# Substitutions in a minibinder against a DUF2293 protein

The target is a DUF2293 domain-containing protein from Alphaproteobacteria.

Target sequence: MNRRETVEDQLRRLAPAIPRFDLGAVADHALASRGLQTASPDKAAWLSLVAYVRHVYTGYEDLLADGYGAEAARHFCRDQINGVLAGWGCRRTVGESEDDEQNAGQRP

Starting binder: MELSEEEKREIVKKIRKELLEAAKELLENNAPKSEVLKAMKKFVYQFRVVGDDSELSRAFAKAFMKAATEDYDDDEVRELLKELIEFLEKNQ

Folding the sequences together gives this model.
């Protein structure tokens, strides 16, 4: 199957309850992003999902507009990202890999 | 009560009008990238909440993500606003 269908299948596995609008938008980003076009579909799906939630579902852009640095803004938004992902049924989280050996086989 | 298809279309029409006006204002004021993205995020949120899956809403969300995740310069942001204005005027 084509790359879009593969990415969408991965997104449905990662986030079974993701709304249709968000699924399409994440897939669009995964296919259009220059940094993600050559990544494996698994990696492209995950990285696109996280970036999408960060930019759309958190105050990340507001923090940048208010003058916060990108690293600080990402830190402040981590729990919000994980909350959205959990609400979509995603068991994978951002920023907890070292302390959670249960996810050792699933790297961001 | 859930929104009818007619009510949804009226809300989308209002969102598109507001987006066009905001894009023109941002362009006229030479708004920095951070302000443009903040404004675009607001409209992505509005399209998402109303549940609009039109070509415009998807293309807009795609453009926002591209601008937000890539290292756009001032010229690229200005060009994005011009393209958005053209698209909105052409499809209205």

All structures and binding outcomes here are computational predictions, and none has been measured.

## Variant 1

Is V44I expected to enhance or reduce affinity?

Result: It is expected to enhance it. On the binder's second helix, V44 only grazes target V56, whereas isoleucine packs against target F21. The extra carbon probably helps it reach the aromatic ring. This variant becomes the reference, the best design so far, on which subsequent variants are built and judged.

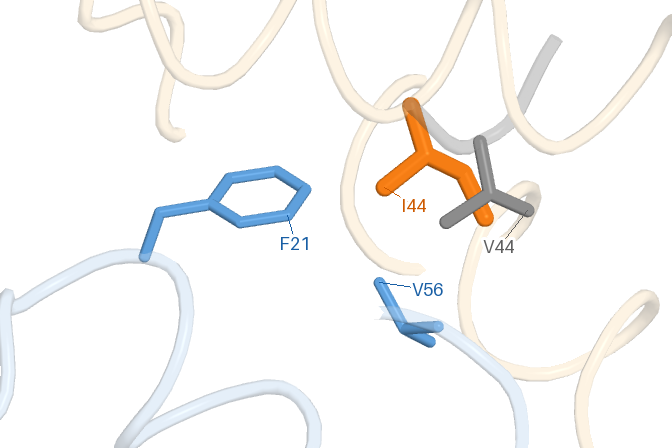
V44I beside target F21 and V56, with the old side chain gray, the new one orange and target residues blue. These views use one predicted model apiece and draw its polar contacts as dashes; the text counts only contacts that most of the models share.

## Variant 2

How would you characterise the predicted effect of L37K/E70Y on binding?

Result: Strongly unfavourable, as modelled binding suffers. Binder position 37 trades packing against target E61 for a salt bridge with it. On helix 3, the new tyrosine lies against target S33 and R34 and hydrogen-bonds to the A32 and R34 backbone, where glutamate made little contact. These apparent gains do not explain the loss, and neither substitution is kept.

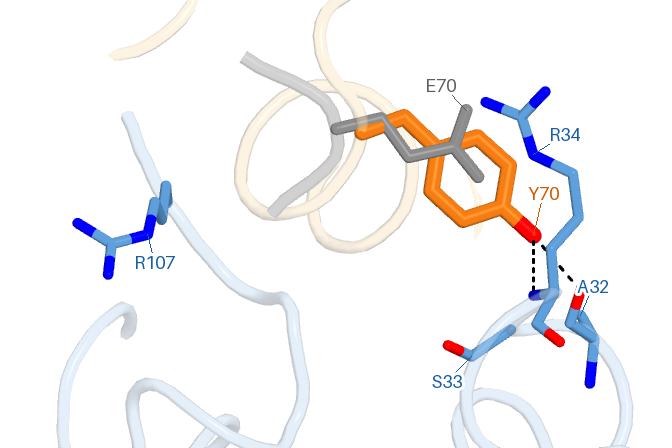
E70Y with target A32, S33, R34 and R107.

## Variant 3

Would you expect M65I to loosen the binder's hold?

Result: Yes, the predicted hold loosens greatly. Binder M65, on helix 3, nestles among target H29, A51, Y52 and H55. With isoleucine, no reliable bound arrangement emerges. A shorter side chain that branches near the backbone may be unable to follow methionine's path.

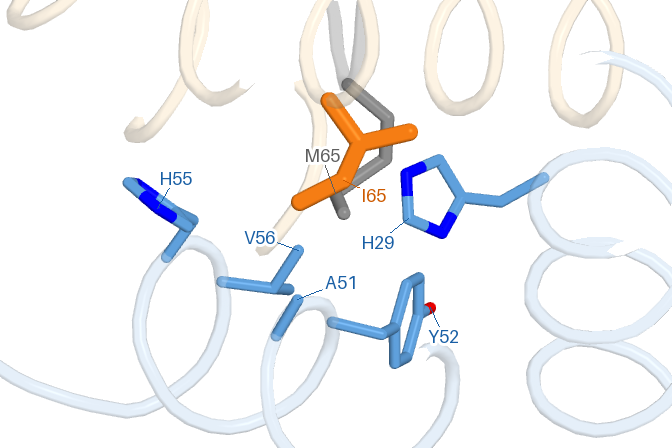
M65I with target H29, A51, Y52, H55 and V56.

## Variant 4

Suppose K33H/M65Y were present. Would the design be predicted to bind more poorly?

Result: Yes, far more poorly in the prediction. Binder K33 has no consistent target contact to lose, while M65 is closely surrounded. The variant cannot be placed with confidence. A rigid ring at position 65 is the likelier cause, though the pair does not isolate it.

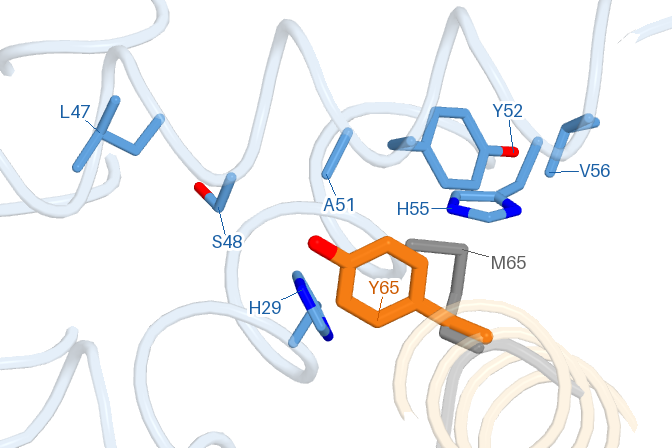
M65Y laid onto the reference pose, near target H29, A51, Y52 and H55.

## Variant 5

Is the L37H/R48I variant expected to keep, gain or lose binding?

Result: It is expected to keep it. Histidine meets target E61 as leucine does. Isoleucine at 48, on helix 2, retains packing with target F21 but gives up arginine's contacts with target Y57. Binder I44, F64 and T69 also shed some packing, at no clear net cost. The reference stands.

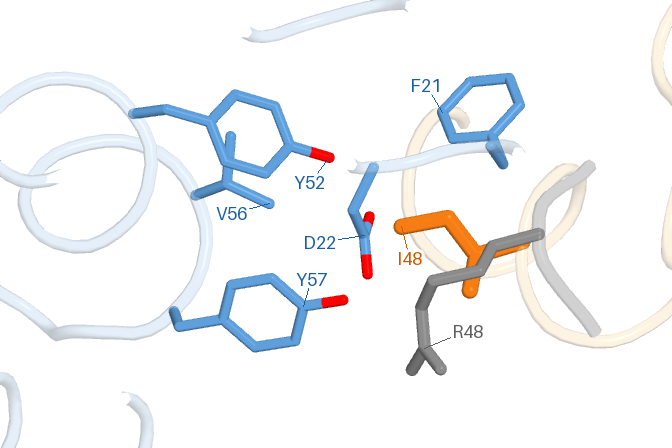
R48I with target F21, D22, Y52, V56 and Y57.

## Variant 6

Is Y45L expected to raise or lower affinity?

Result: It is expected to raise it. Binder Y45, on helix 2, has no stable target contact, but leucine packs against target V56 and Y57, suggesting that a smaller aliphatic group fits better. Binder R48 gains contact with target P19 and a salt bridge to D22, while losing its packing on target Y57, and binder A61 leaves target F21. Y45L joins V44I in the reference.

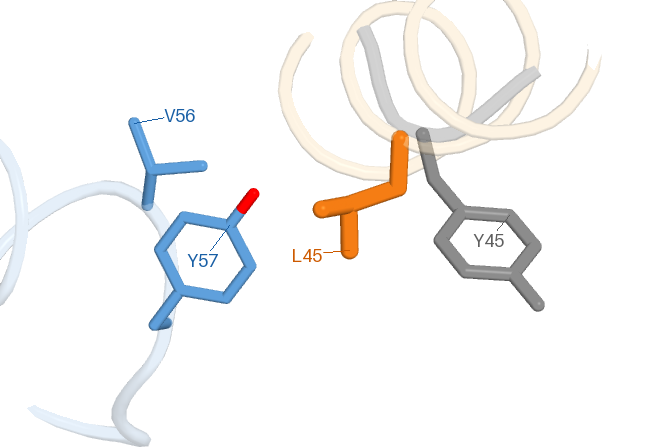
Y45L with target V56 and Y57.

## Variant 7

What is the predicted effect of K41R on binding?

Result: Neutral, with modelled binding essentially unaltered. Binder K41, on helix 2, rests on target V56 and hydrogen-bonds to the T58 backbone. Arginine preserves both contacts and adds a hydrogen bond to the V56 backbone, without evident benefit. The reference is unchanged.

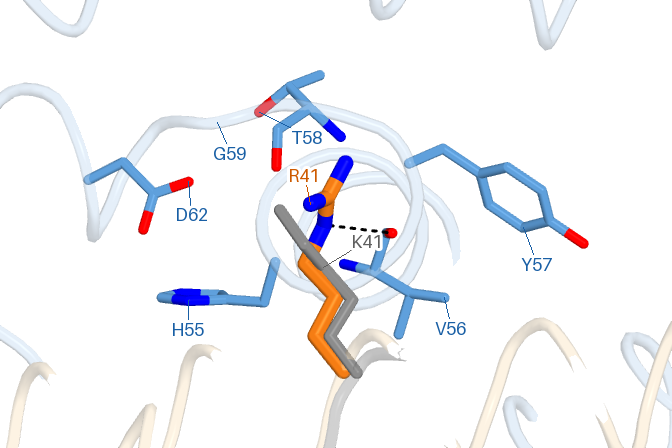
K41R with target H55, V56, Y57, T58, G59 and D62.

## Variant 8

Would you expect S57F to weaken the binder's grip?

Result: Yes, the computed grip is much weaker. Binder S57, on helix 3, only brushes target F21. Phenylalanine packs against that ring, but binder I44 loses its own contact with it. The added bulk may disturb the surrounding fit.

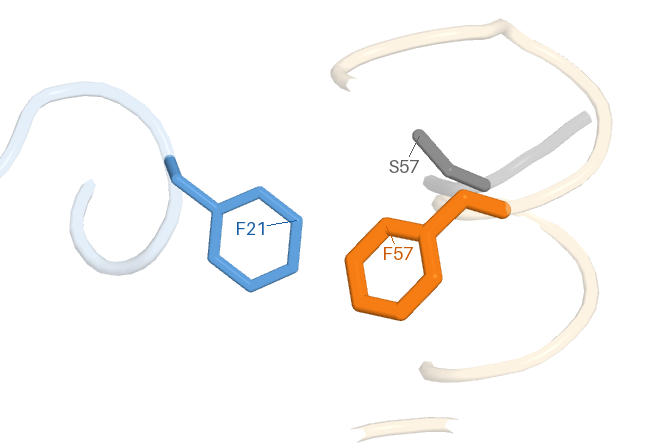
S57F with target F21.

## Variant 9

Suppose the binder carried R58D/M65L. Would it be a poorer binder in the prediction?

Result: Yes, it is predicted to be much poorer, with no dependable bound structure. Aspartate at binder position 58, on helix 3, puts a negative charge near target D28, and branched leucine may fit methionine's site badly. Either or both could be responsible.

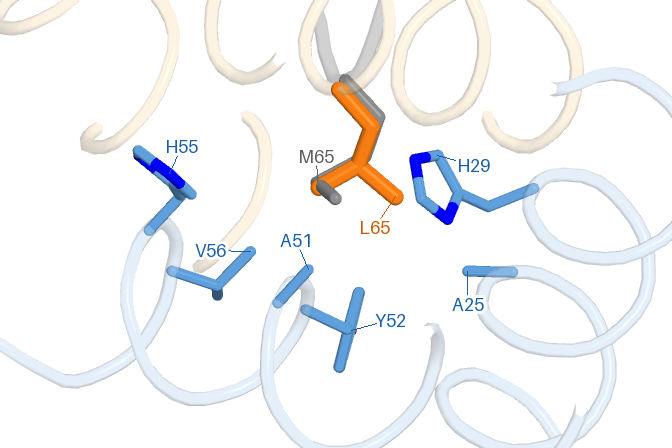
M65L with target A25, H29, A51, Y52, H55 and V56.

## Variant 10

Should we expect D53Q/F64W to keep, gain or lose binding?

Result: A large loss is expected. In the binder's loop, neutral glutamine still touches target R20 but cannot retain aspartate's salt bridge. On helix 3, tryptophan keeps phenylalanine's contact with target H55 but loses V56, and binder M65 slips off H55. New hydrogen bonds elsewhere apparently do not compensate. The effects of lost charge and added bulk cannot be separated.

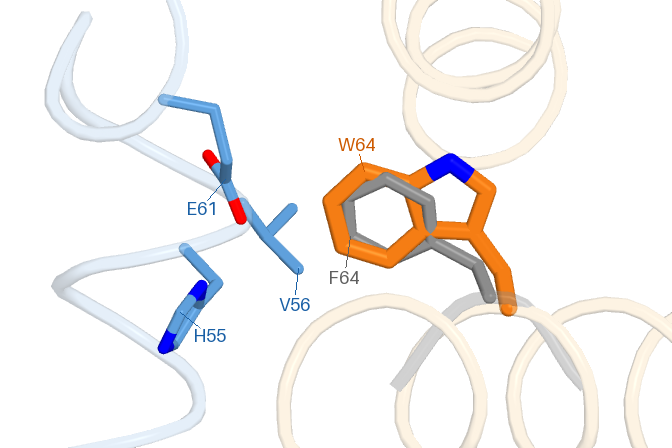
F64W with target H55, V56 and E61.

## Variant 11

Is M65F expected to be affinity-enhancing or affinity-reducing?

Result: It is expected to be sharply reducing. Methionine's packing with target H29, A51, Y52 and H55 gives way to a complex too uncertain to interpret. Phenylalanine is also hydrophobic, so shape and flexibility seem to matter here.

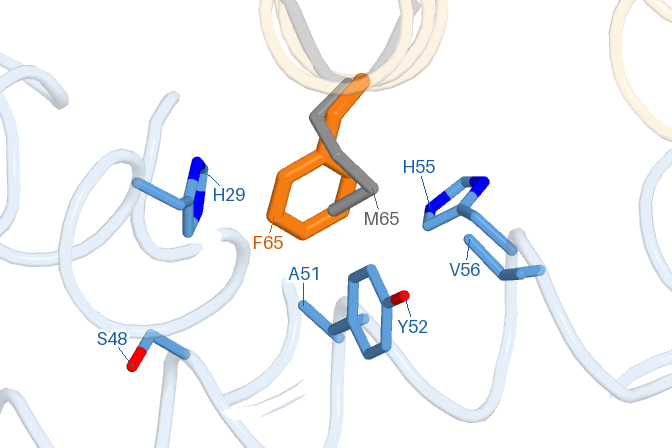
M65F with target H29, S48, A51, Y52, H55 and V56.

## Variant 12

How would you describe the modelled effect of D52Q/S57A?

Result: Unfavourable, as predicted binding suffers. Binder loop position 52 goes from skimming target F21 to packing against R20, while alanine at 57 stays as marginal as serine. Binder D53 loses its salt bridge to R20, and binder I44 and R48 lose packing with target F21 and P19, respectively. Glutamine may displace its loop neighbour, but neither substitution is isolated.

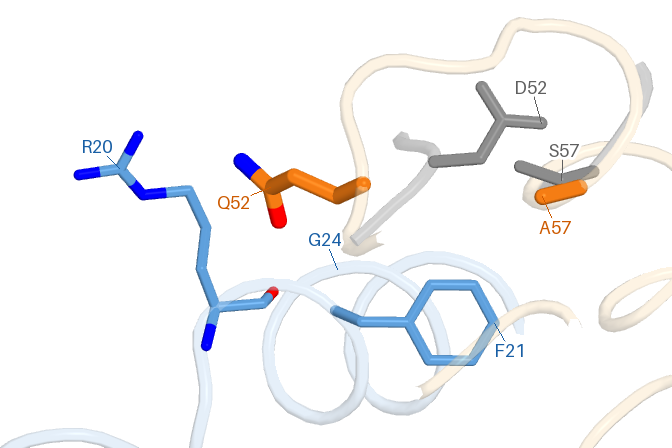
D52Q/S57A near target R20, F21 and G24, with the old binder laid onto the new pose.

## Variant 13

Would you expect S34F to loosen the hold on the target?

Result: No, the predicted hold is about the same. Binder S34, on helix 2, scarcely reaches target A65. Phenylalanine packs against target L64 and A65, while binder T69 loses contact with target H55. The added hydrophobic surface brings no clear advantage and is not kept.

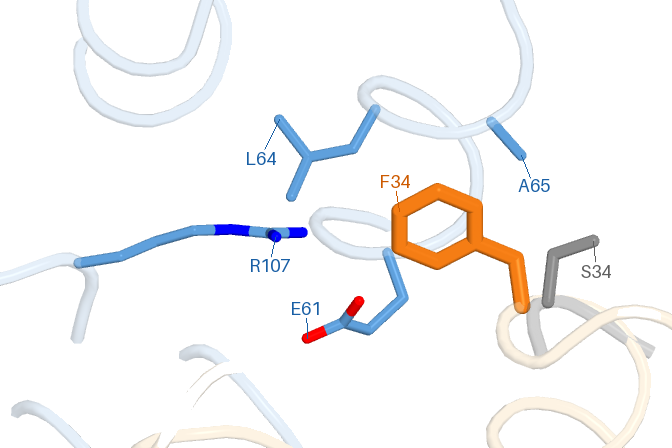
S34F with target E61, L64, A65 and R107.

## Variant 14

Suppose S57Y were introduced. Would predicted binding be poorer?

Result: Yes, far poorer in the model. Unlike serine, tyrosine packs against target F21 and hydrogen-bonds to target Y52. However, binder K41, I44 and R48 lose packing with target V56, F21 and P19, respectively. As with S57F, a large ring seems to make its contacts at the expense of helix 2.

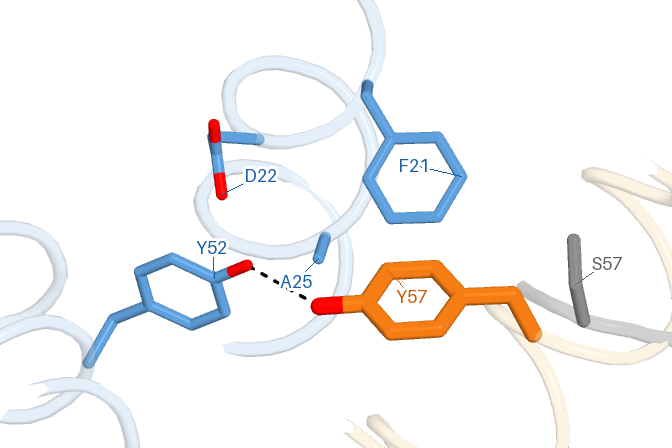
S57Y with target F21, D22, A25 and Y52.

## Variant 15

Is the K41R/R48A variant predicted to keep, gain or lose binding?

Result: It is predicted to gain binding. Arginine at 41 again adds a hydrogen bond to the target V56 backbone. Alanine at 48 stays against target F21 but gives up P19, the D22 salt bridge and the Y57 hydrogen bond, while binder I44 gains packing with target V56. Since K41R alone is neutral, the gain appears to need R48A, alone or in combination, perhaps because a small residue lets the helix settle closer. Both enter the reference.

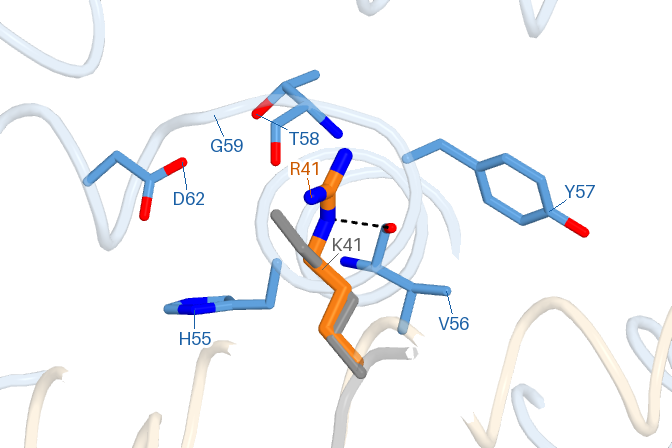
K41R with target H55, V56, Y57, T58, G59 and D62.

## Variant 16

What effect is R58N/A68Q predicted to have on binding?

Result: A very unfavourable one, with no trustworthy modelled complex. In the reference, binder R58 touches target G24 and forms a salt bridge with D28, despite lying near the target's positive R4. Binder A68, on helix 3, sits against target H55. Lost charge pairing, crowding by glutamine, or both could explain the decline.

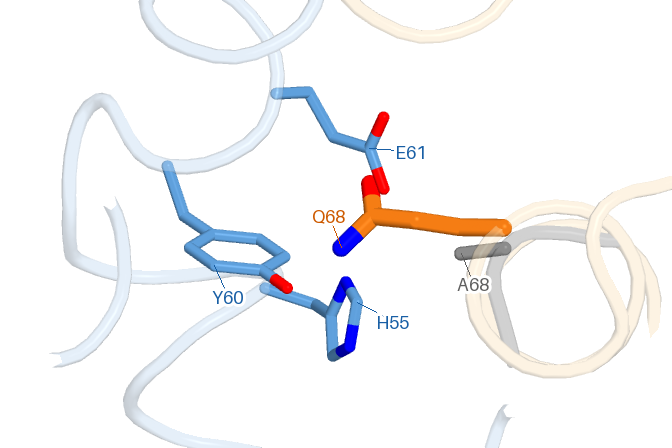
A68Q laid onto the reference pose, near target H55, Y60 and E61.

## Variant 17

Would you expect K38S to slacken the binder's hold?

Result: No, the computed hold hardly changes. Binder K38, on helix 2, makes only glancing contact with target D62. Serine hydrogen-bonds to it, and binder S34 gains packing with target A65. The new bond may merely replace bonds to water. The reference keeps K38.

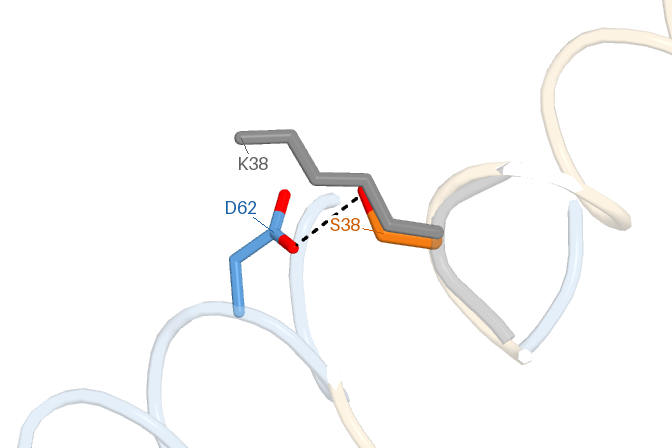
K38S with target D62.

## Variant 18

Suppose I44L were present. Would you predict a poorer binder?

Result: No, it is predicted to be about as good. Both isomers pack against target F21 and V56, suggesting that either branching pattern fits. A salt bridge appears between binder E70 and target R34 without clear benefit, and I44 stays.

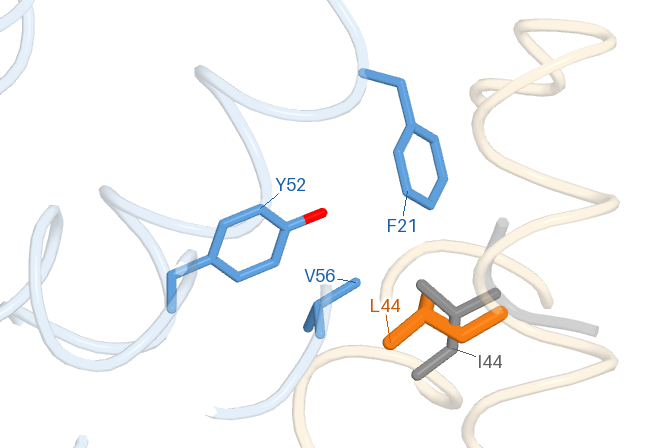
I44L with target F21, Y52 and V56.

## Variant 19

Is M65W/A68Y expected to keep, gain or lose binding?

Result: A severe loss is expected, and the binder's placement becomes uncertain. Binder M65 and A68 both lie against target H55 in the reference. Large aromatic replacements probably overfill this region, though their separate effects are unknown.

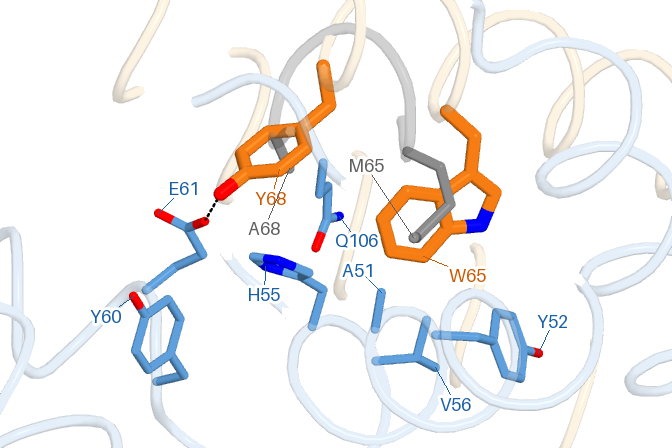
M65W/A68Y with target A51, Y52, H55, V56, Y60, E61 and Q106.

## The best design

Variant 15, carrying K41R/V44I/Y45L/R48A, is the best overall. It is predicted to bind far better than the starting binder, through a confidently modelled interface.

Final sequence: MELSEEEKREIVKKIRKELLEAAKELLENNAPKSEVLKAMRKFILQFAVVGDDSELSRAFAKAFMKAATEDYDDDEVRELLKELIEFLEKNQ

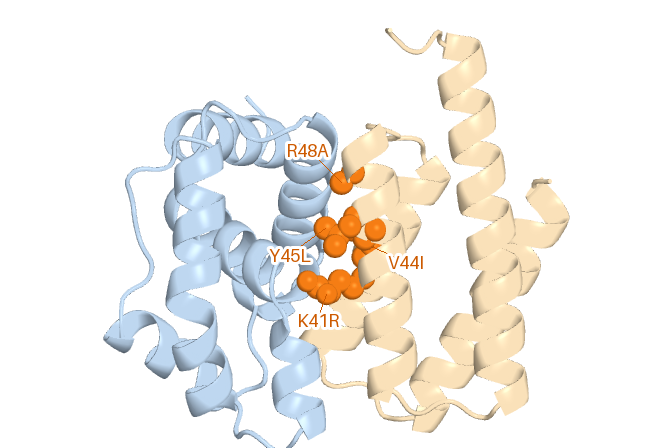
The final complex, with the target pale blue, the binder pale orange and the K41R/V44I/Y45L/R48A side chains as orange spheres.

## What this target wants from a binder

On helix 2, the predictions favour aliphatic side chains against target F21, V56 and Y57: isoleucine or leucine at binder position 44, and leucine at 45. Lysine or arginine at 41 reaches the target backbone, and the best combination pairs arginine there with a small alanine at 48. Positions 34 and 38 tolerate the changes tried, but their added contacts bring no predicted gain.

On helix 3, they favour flexible, unbranched methionine at 65, among target H29, A51, Y52 and H55. Every variant with a branched or aromatic replacement fares far worse. They also support keeping binder F64 and A68 against target H55, and the salt bridges from binder D53 and R58 to target R20 and D28, although that evidence comes from paired substitutions.

Avoid aromatic rings at binder positions 57 and 65, and judge any new contact by what it displaces elsewhere in the modelled interface.